# A minibinder against a Cytophagales PIN domain

A tyrosine stands on one helix of this PIN domain-containing protein from Cytophagales, with a histidine and a phenylalanine a turn away on either side. A neighbouring helix adds leucines and acidic side chains. The binder is a helical miniprotein of 63 residues.

Target: MKPIIVVDANILMSALITQQGKIAFALLEASERYRLVSCHFLYVELFKHKDKLVKLSGLDEPDFLDFLLGILNRVEFQSESLLPVDVVNKARLLVADIDPRDIYYVALTIHLRARLWTGDRKLAEALQKKGISFLCSTADVLS

Starting binder: MKITKEELLKKLEEIMEKLKKSGKKSRQLRPIAERLYEFIKVMDFISEEEKENFYEVLEELAK

Structure prediction before any mutation:
Amino acid sequence: MKPIIVVDANILMSALITQQGKIAFALLEASERYRLVSCHFLYVELFKHKDKLVKLSGLDEPDFLDFLLGILNRVEFQSESLLPVDVVNKARLLVADIDPRDIYYVALTIHLRARLWTGDRKLAEALQKKGISFLCSTADVLS
Amino acid sequence: MKITKEELLKKLEEIMEKLKKSGKKSRQLRPIAERLYEFIKVMDFISEEEKENFYEVLEELAK
């Protein structure tokens, strides 16, 4: 069974913006070695910013949509409603003072006993100060 | 606002129908709409927050 890595919206947005960059490469490599998992809230974040992401990507919209579909097909999505209330509350205590948008990504990571791949340095540093060890960097994913 | 699972699926069916009548961009957006339809269809429980989140995505797809 492949180990699970939870991905947040920042990882996917970075890959969409810079298709030949380190994060895009890492995401494609990781999809072969890990189960990449996220929650449905990721769709909200991506589509809320779709027009901006197309512009920043430098792609025309058809090429952007093809790349977007390719990335989405590599990620397994799970319902936030299936997360136990006590796990969601634990995640809230960890991250609500940092970025409440990350509550469900963190809760999903705890629930699945996985690692969280995030591009948010502020979140990663704050959680390390709280003694949390389940985060991983892009370098960790590639190692 | 109280949105039912059935209302979300109906809205997605309407979006997918619109995407059949449009050109190249519609052909590329259709697989995304179909993926969301399959997600929602198999969910036994969808919270009110999740329903609102899905509705926002559907509004973006309909643009």

Every structure and binding effect here comes from computation, not experiment. Each round edits the best design so far, beginning with a binder the model cannot place reliably.

## The second helix and its opposite number

Round 1 changes lysine 25 to arginine and proline 31 to isoleucine. The pair appears beneficial to predicted binding and is kept. A defined pose emerges: Arg25 forms a salt bridge with the target's Glu61, despite lying near its Lys50, and Ile31 rests on target Leu69. Removing a proline may also steady the binder's second helix.

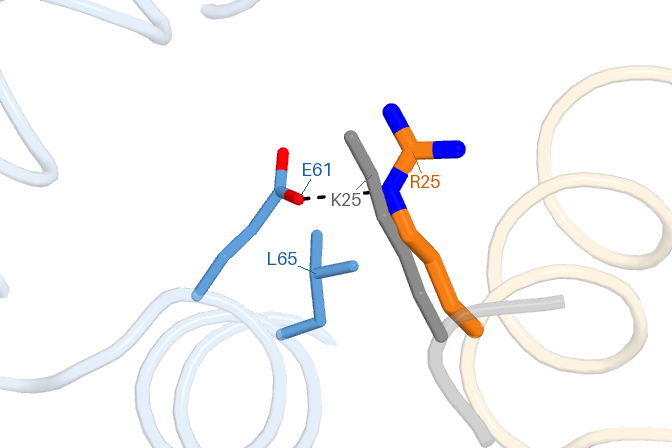
Lysine 25 to arginine beside target Glu61 and Leu65, with the old side chain gray, the new orange and target residues blue. Dashes in these pictures mark polar contacts in a single prediction; only those that persist from model to model count as bonds in the text.

With isoleucine 32 to glutamine and phenylalanine 39 to alanine, round 2 greatly weakens the modelled interaction and is dropped. Ile32 had nestled against the target's Tyr43, Phe47 and Leu69, and Phe39 against its His40 and Tyr43. No reliable pose remains, plausibly because both edits remove hydrophobic surface.

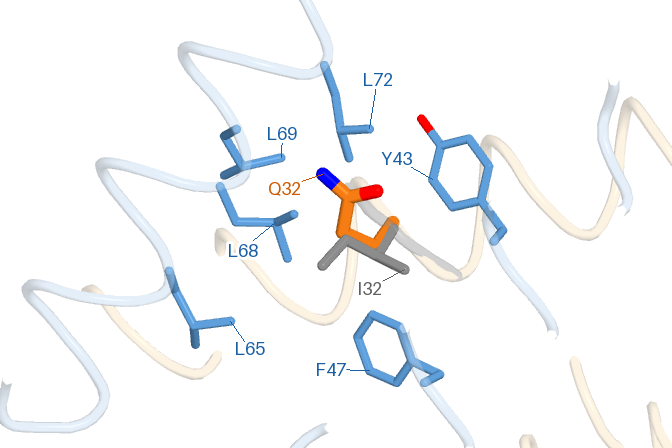
Isoleucine 32 to glutamine, laid onto the earlier pose near target Tyr43, Phe47 and Leu69.

For round 3, glutamine 28 to aspartate with valine 57 to alanine, predicted affinity declines, and neither edit stays. Gln28 had hydrogen-bonded to the target's Asp66 and Pro62 backbone, while Val57, on the third helix, covered target Val44 and Phe47. The placement becomes uncertain; aspartate may repel Asp66, and alanine may be too small.

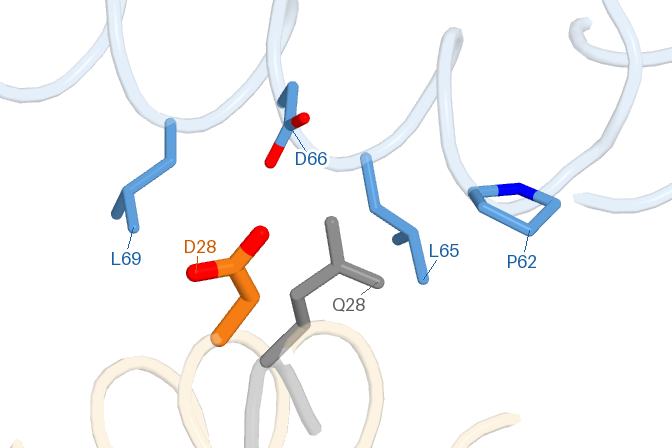
Glutamine 28 to aspartate near target Pro62, Leu65, Asp66 and Leu69.

Round 4 sets isoleucine 32 to threonine, with glutamate 50 to aspartate, against the best design so far: much weaker by prediction, and discarded. The binder's Glu50 had no steady partner, so the lost pose more likely reflects another polar residue facing the target's Tyr43, Phe47 and Leu69.

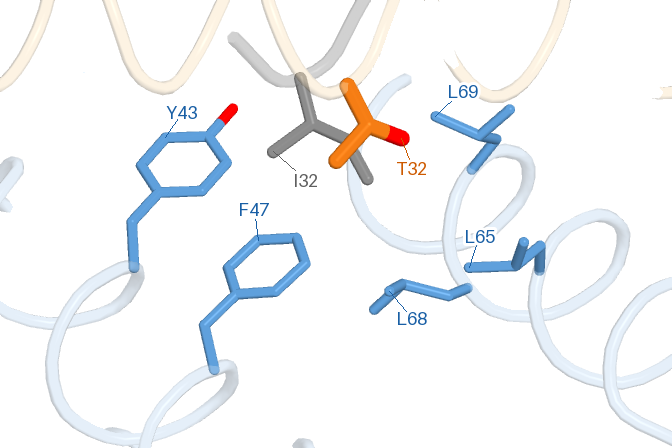
Isoleucine 32 to threonine among target Tyr43, Phe47, Leu68 and Leu69.

## The histidine and its surroundings

In round 5, phenylalanine 39 to leucine with glutamate 60 to aspartate appears detrimental to modelled binding and is left behind. Leu39 only grazes the target's His40 and Tyr43, where the ring had packed, and Ile32 loses Tyr43. Asp60 still meets target Phe47, which points toward position 39, although the binder's Glu50 gains a backbone bond to target Ser81.

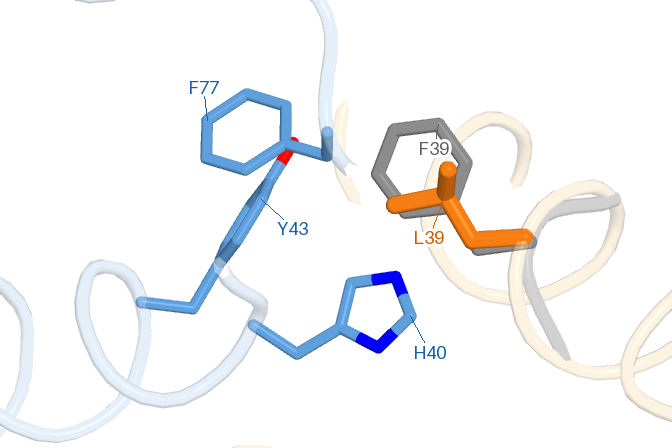
Phenylalanine 39 to leucine near target His40, Tyr43 and Phe77, with the old binder laid onto the new pose.

Round 6 pairs arginine 35 to isoleucine with phenylalanine 39 to leucine; the predicted interaction is sharply weakened and the variant dropped. Isoleucine cannot supply Arg35's hydrogen bond to target Asn73, a loss that may compound the smaller side chain at 39. No dependable pose survives.

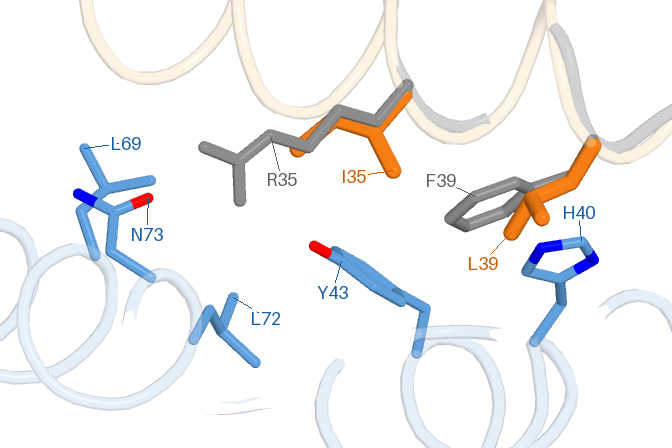
Arginine 35 to isoleucine and phenylalanine 39 to leucine, laid onto the earlier pose near target His40, Tyr43 and Asn73.

## Along the length of the second helix

For glycine 23 to aspartate with glutamine 28 to histidine, in round 7, computed affinity improves, and both carry forward. His28 gives up the glutamine's hydrogen bonds but lies against the target's Leu65, Asp66 and Leu69. The binder's Lys24 shifts its salt bridge from target Asp66 to Asp63, while position 23 has no lasting contact. These changes do not clearly explain the gain.

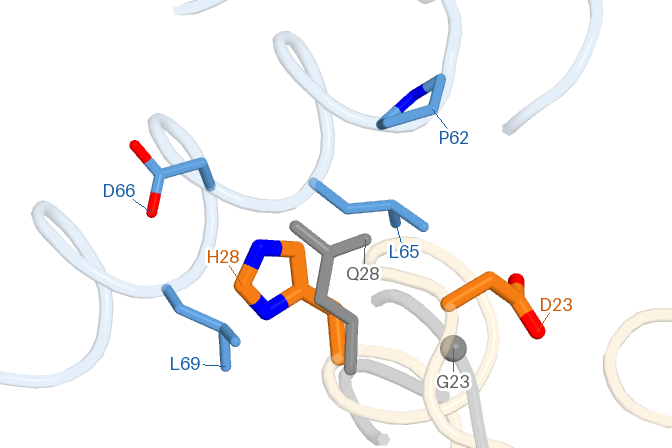
Glutamine 28 to histidine and glycine 23 to aspartate, with target Pro62, Leu65, Asp66 and Leu69.

Round 8 compares phenylalanine 39 to aspartate, plus methionine 43 to leucine, with the best design so far: far stronger in the model, and adopted. Asp39 trades aromatic packing for a hydrogen bond to target His40, a natural partner for a carboxylate. The binder's loop residue Leu43 settles onto target Ser79, which methionine only brushed. Arg35 also reaches target Leu72 and Ser47 bonds to target Ser81, though Ile32 slips off Tyr43. The credit cannot be divided between the edits.

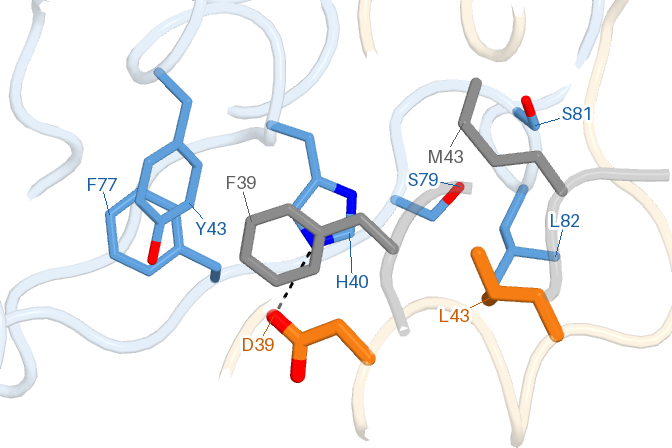
Phenylalanine 39 to aspartate and methionine 43 to leucine near target His40, Tyr43, Ser79 and Ser81.

## The outer surface and the third helix

Threonine 4 to serine with lysine 41 to glutamate, round 9, appears inconsequential for predicted binding and is not taken up. Neither position steadily touches the target, before or after.

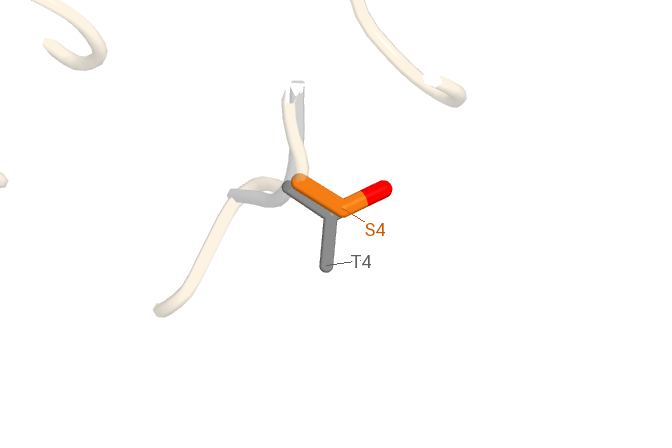
Threonine 4 to serine, with no target residue close enough to draw.

In round 10's variant, phenylalanine 54 to serine with leucine 61 to tyrosine, the modelled interaction is severely weakened, so both are dropped. Phe54 had leaned on the target's His40 and Leu61 on its Phe47. The pose dissolves; serine may remove too much nonpolar bulk, or tyrosine may not fit.

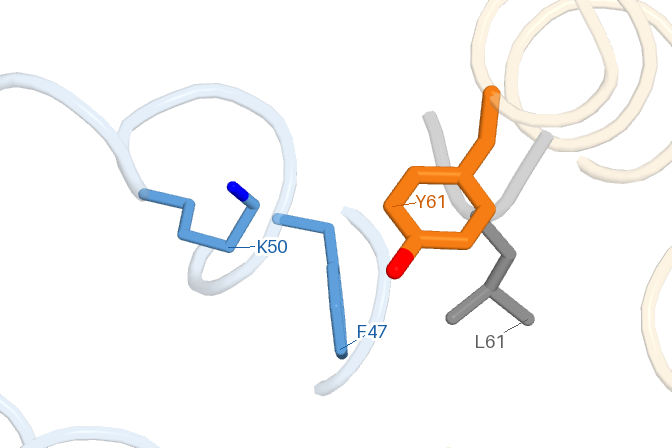
Leucine 61 to tyrosine, laid onto the earlier pose beside target Phe47 and Lys50.

For phenylalanine 54 to leucine with glutamate 56 to lysine, round 11, expected affinity improves, and the pair is retained. Leu54 only skims target His40 and Val44, and Lys56 loses the glutamate's faint contacts. The binder's Asn53 gains target Phe41 while its Glu50 loses packing on Ser79. The gain has no obvious source, but position 54 evidently needs no ring.

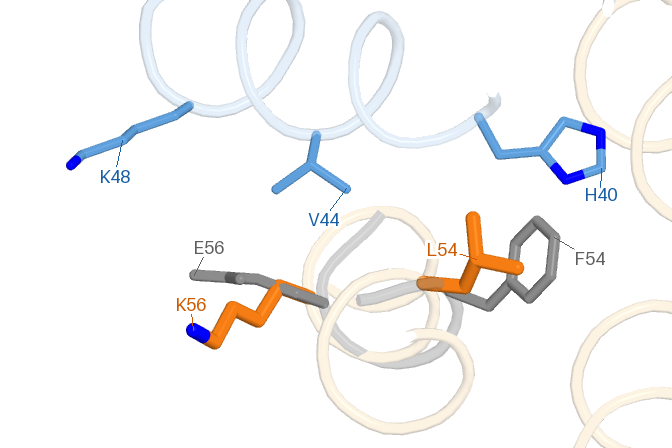
Phenylalanine 54 to leucine and glutamate 56 to lysine near target His40, Val44 and Lys48.

## The acidic rim, the aromatic centre and the serines

Round 12 puts lysine 24 to tyrosine, with isoleucine 46 to leucine, against the best design so far: weaker by prediction, and set aside. Tyr24 forfeits the salt bridge to target Asp63 and most of the contact with Pro62. Position 46 is marginal either way, so the lost charge is the likelier cause.

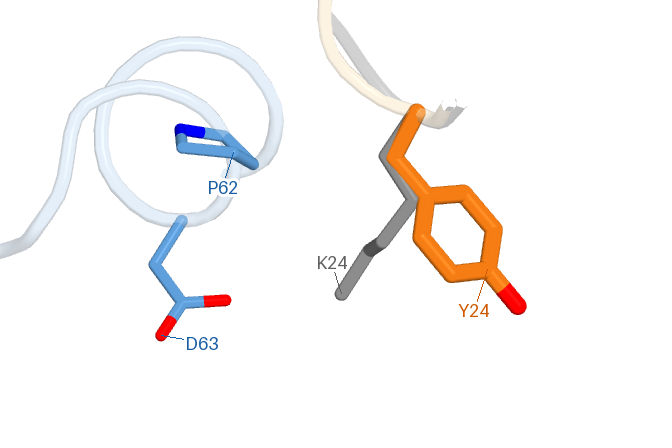
Lysine 24 to tyrosine beside target Pro62 and Asp63.

In round 13, leucine 36 to valine with glutamate 60 to aspartate appears to make little difference to computed binding and is not kept. Val36 holds target Tyr43 and adds Phe47, which Asp60 releases. The binder's Asp39 switches its hydrogen bond from His40 to Tyr43, and other gains and losses seem to cancel.

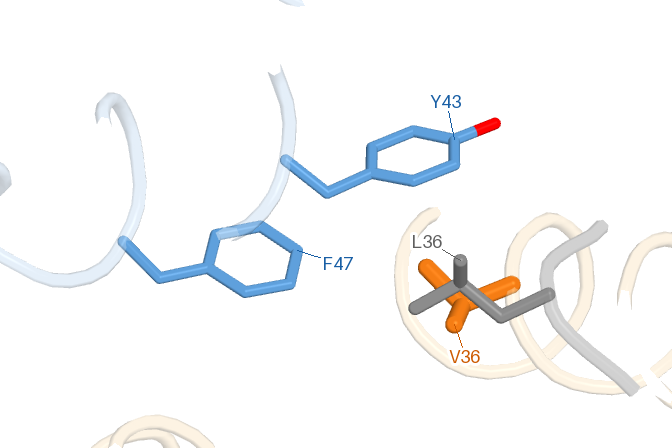
Leucine 36 to valine against target Tyr43 and Phe47.

With arginine 25 to tyrosine and phenylalanine 45 to asparagine, round 14 markedly weakens the predicted interaction and is discarded. Tyr25 spreads over the target's Glu61, Pro62 and Leu65 but cannot form a salt bridge, and Asn45 scarcely reaches target Ser81, which the ring had covered. Ile32 and Arg35 also lose target Leu69 and Leu72, suggesting a wider loosening.

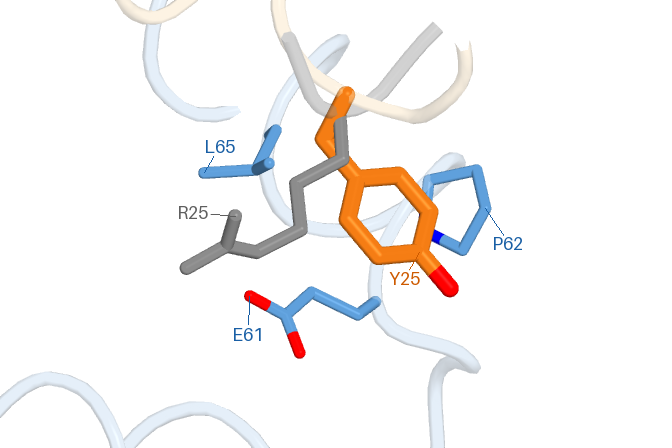
Arginine 25 to tyrosine near target Glu61, Pro62 and Leu65.

For leucine 36 to glutamate with leucine 43 to alanine, round 15, modelled affinity declines steeply, and both leucines stay. Leu36 had packed on the target's Tyr43, and the binder's Leu43 on target Ser79 and Leu82. Neither replacement holds a contact and the binder docks differently, as if two hydrophobic anchors had gone.

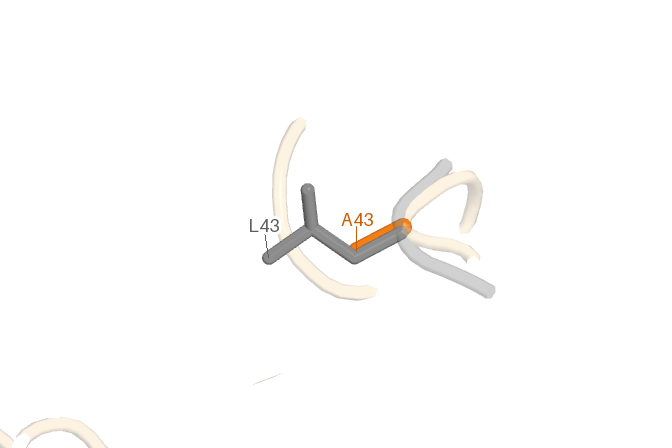
Leucine 43 to alanine, with the old binder laid onto the new pose and no target residue close enough to draw.

Round 16 weighs aspartate 39 to glutamine, with isoleucine 46 to histidine, against the best design so far: predicted to be far weaker, and dropped. Gln39 bonds to target Tyr43 instead of His40. His46 gains a backbone bond to target Ser81, but the binder's Phe45 and Ser47 lose contacts there and Leu43 leaves target Leu82. Since round 13 tolerates a similar switch at 39, the missing charge or the disturbed loop may matter more.

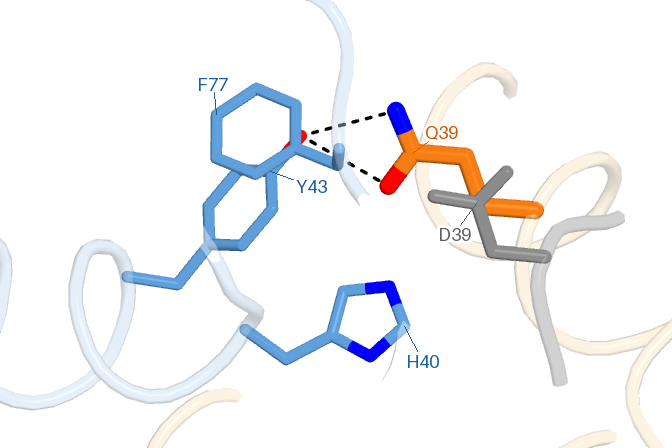
Aspartate 39 to glutamine near target His40, Tyr43 and Phe77.

## The whole interface

The best design overall comes from round 11 and includes the edits of rounds 1, 7 and 8. It has a confidently modelled interface and is predicted to bind far better than the start.

Final binder: MKITKEELLKKLEEIMEKLKKSDKRSRHLRIIAERLYEDIKVLDFISEEEKENLYKVLEELAK

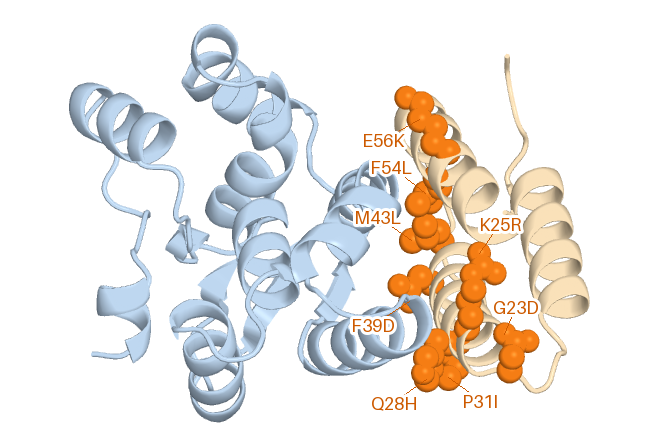
The final complex, with the target pale blue, the binder pale orange and side chains that differ from the start as orange spheres.

Because edits come in pairs, individual preferences are inferences. The predictions favor a nonpolar centre, with the binder's Ile31, Ile32, Leu36, Val57 and Leu61 covering the target's Tyr43, Val44, Phe47 and Leu69, and His28 lying over target Leu65. At the rim they favor positive charges at 24 and 25 for target Asp63 and Glu61, arginine at 35 for Leu72 and Asn73, and aspartate at 39 beside His40. The target's stretch from Ser79 to Leu82 suits packing from the binder's Leu43 and Phe45 and hydrogen bonds from its Ser47 and Glu50.

The predictions argue against polar or much smaller side chains in the centre, an acid at 28 facing target Asp66, tyrosine in place of either rim charge, and trimming the loop's hydrophobic residues.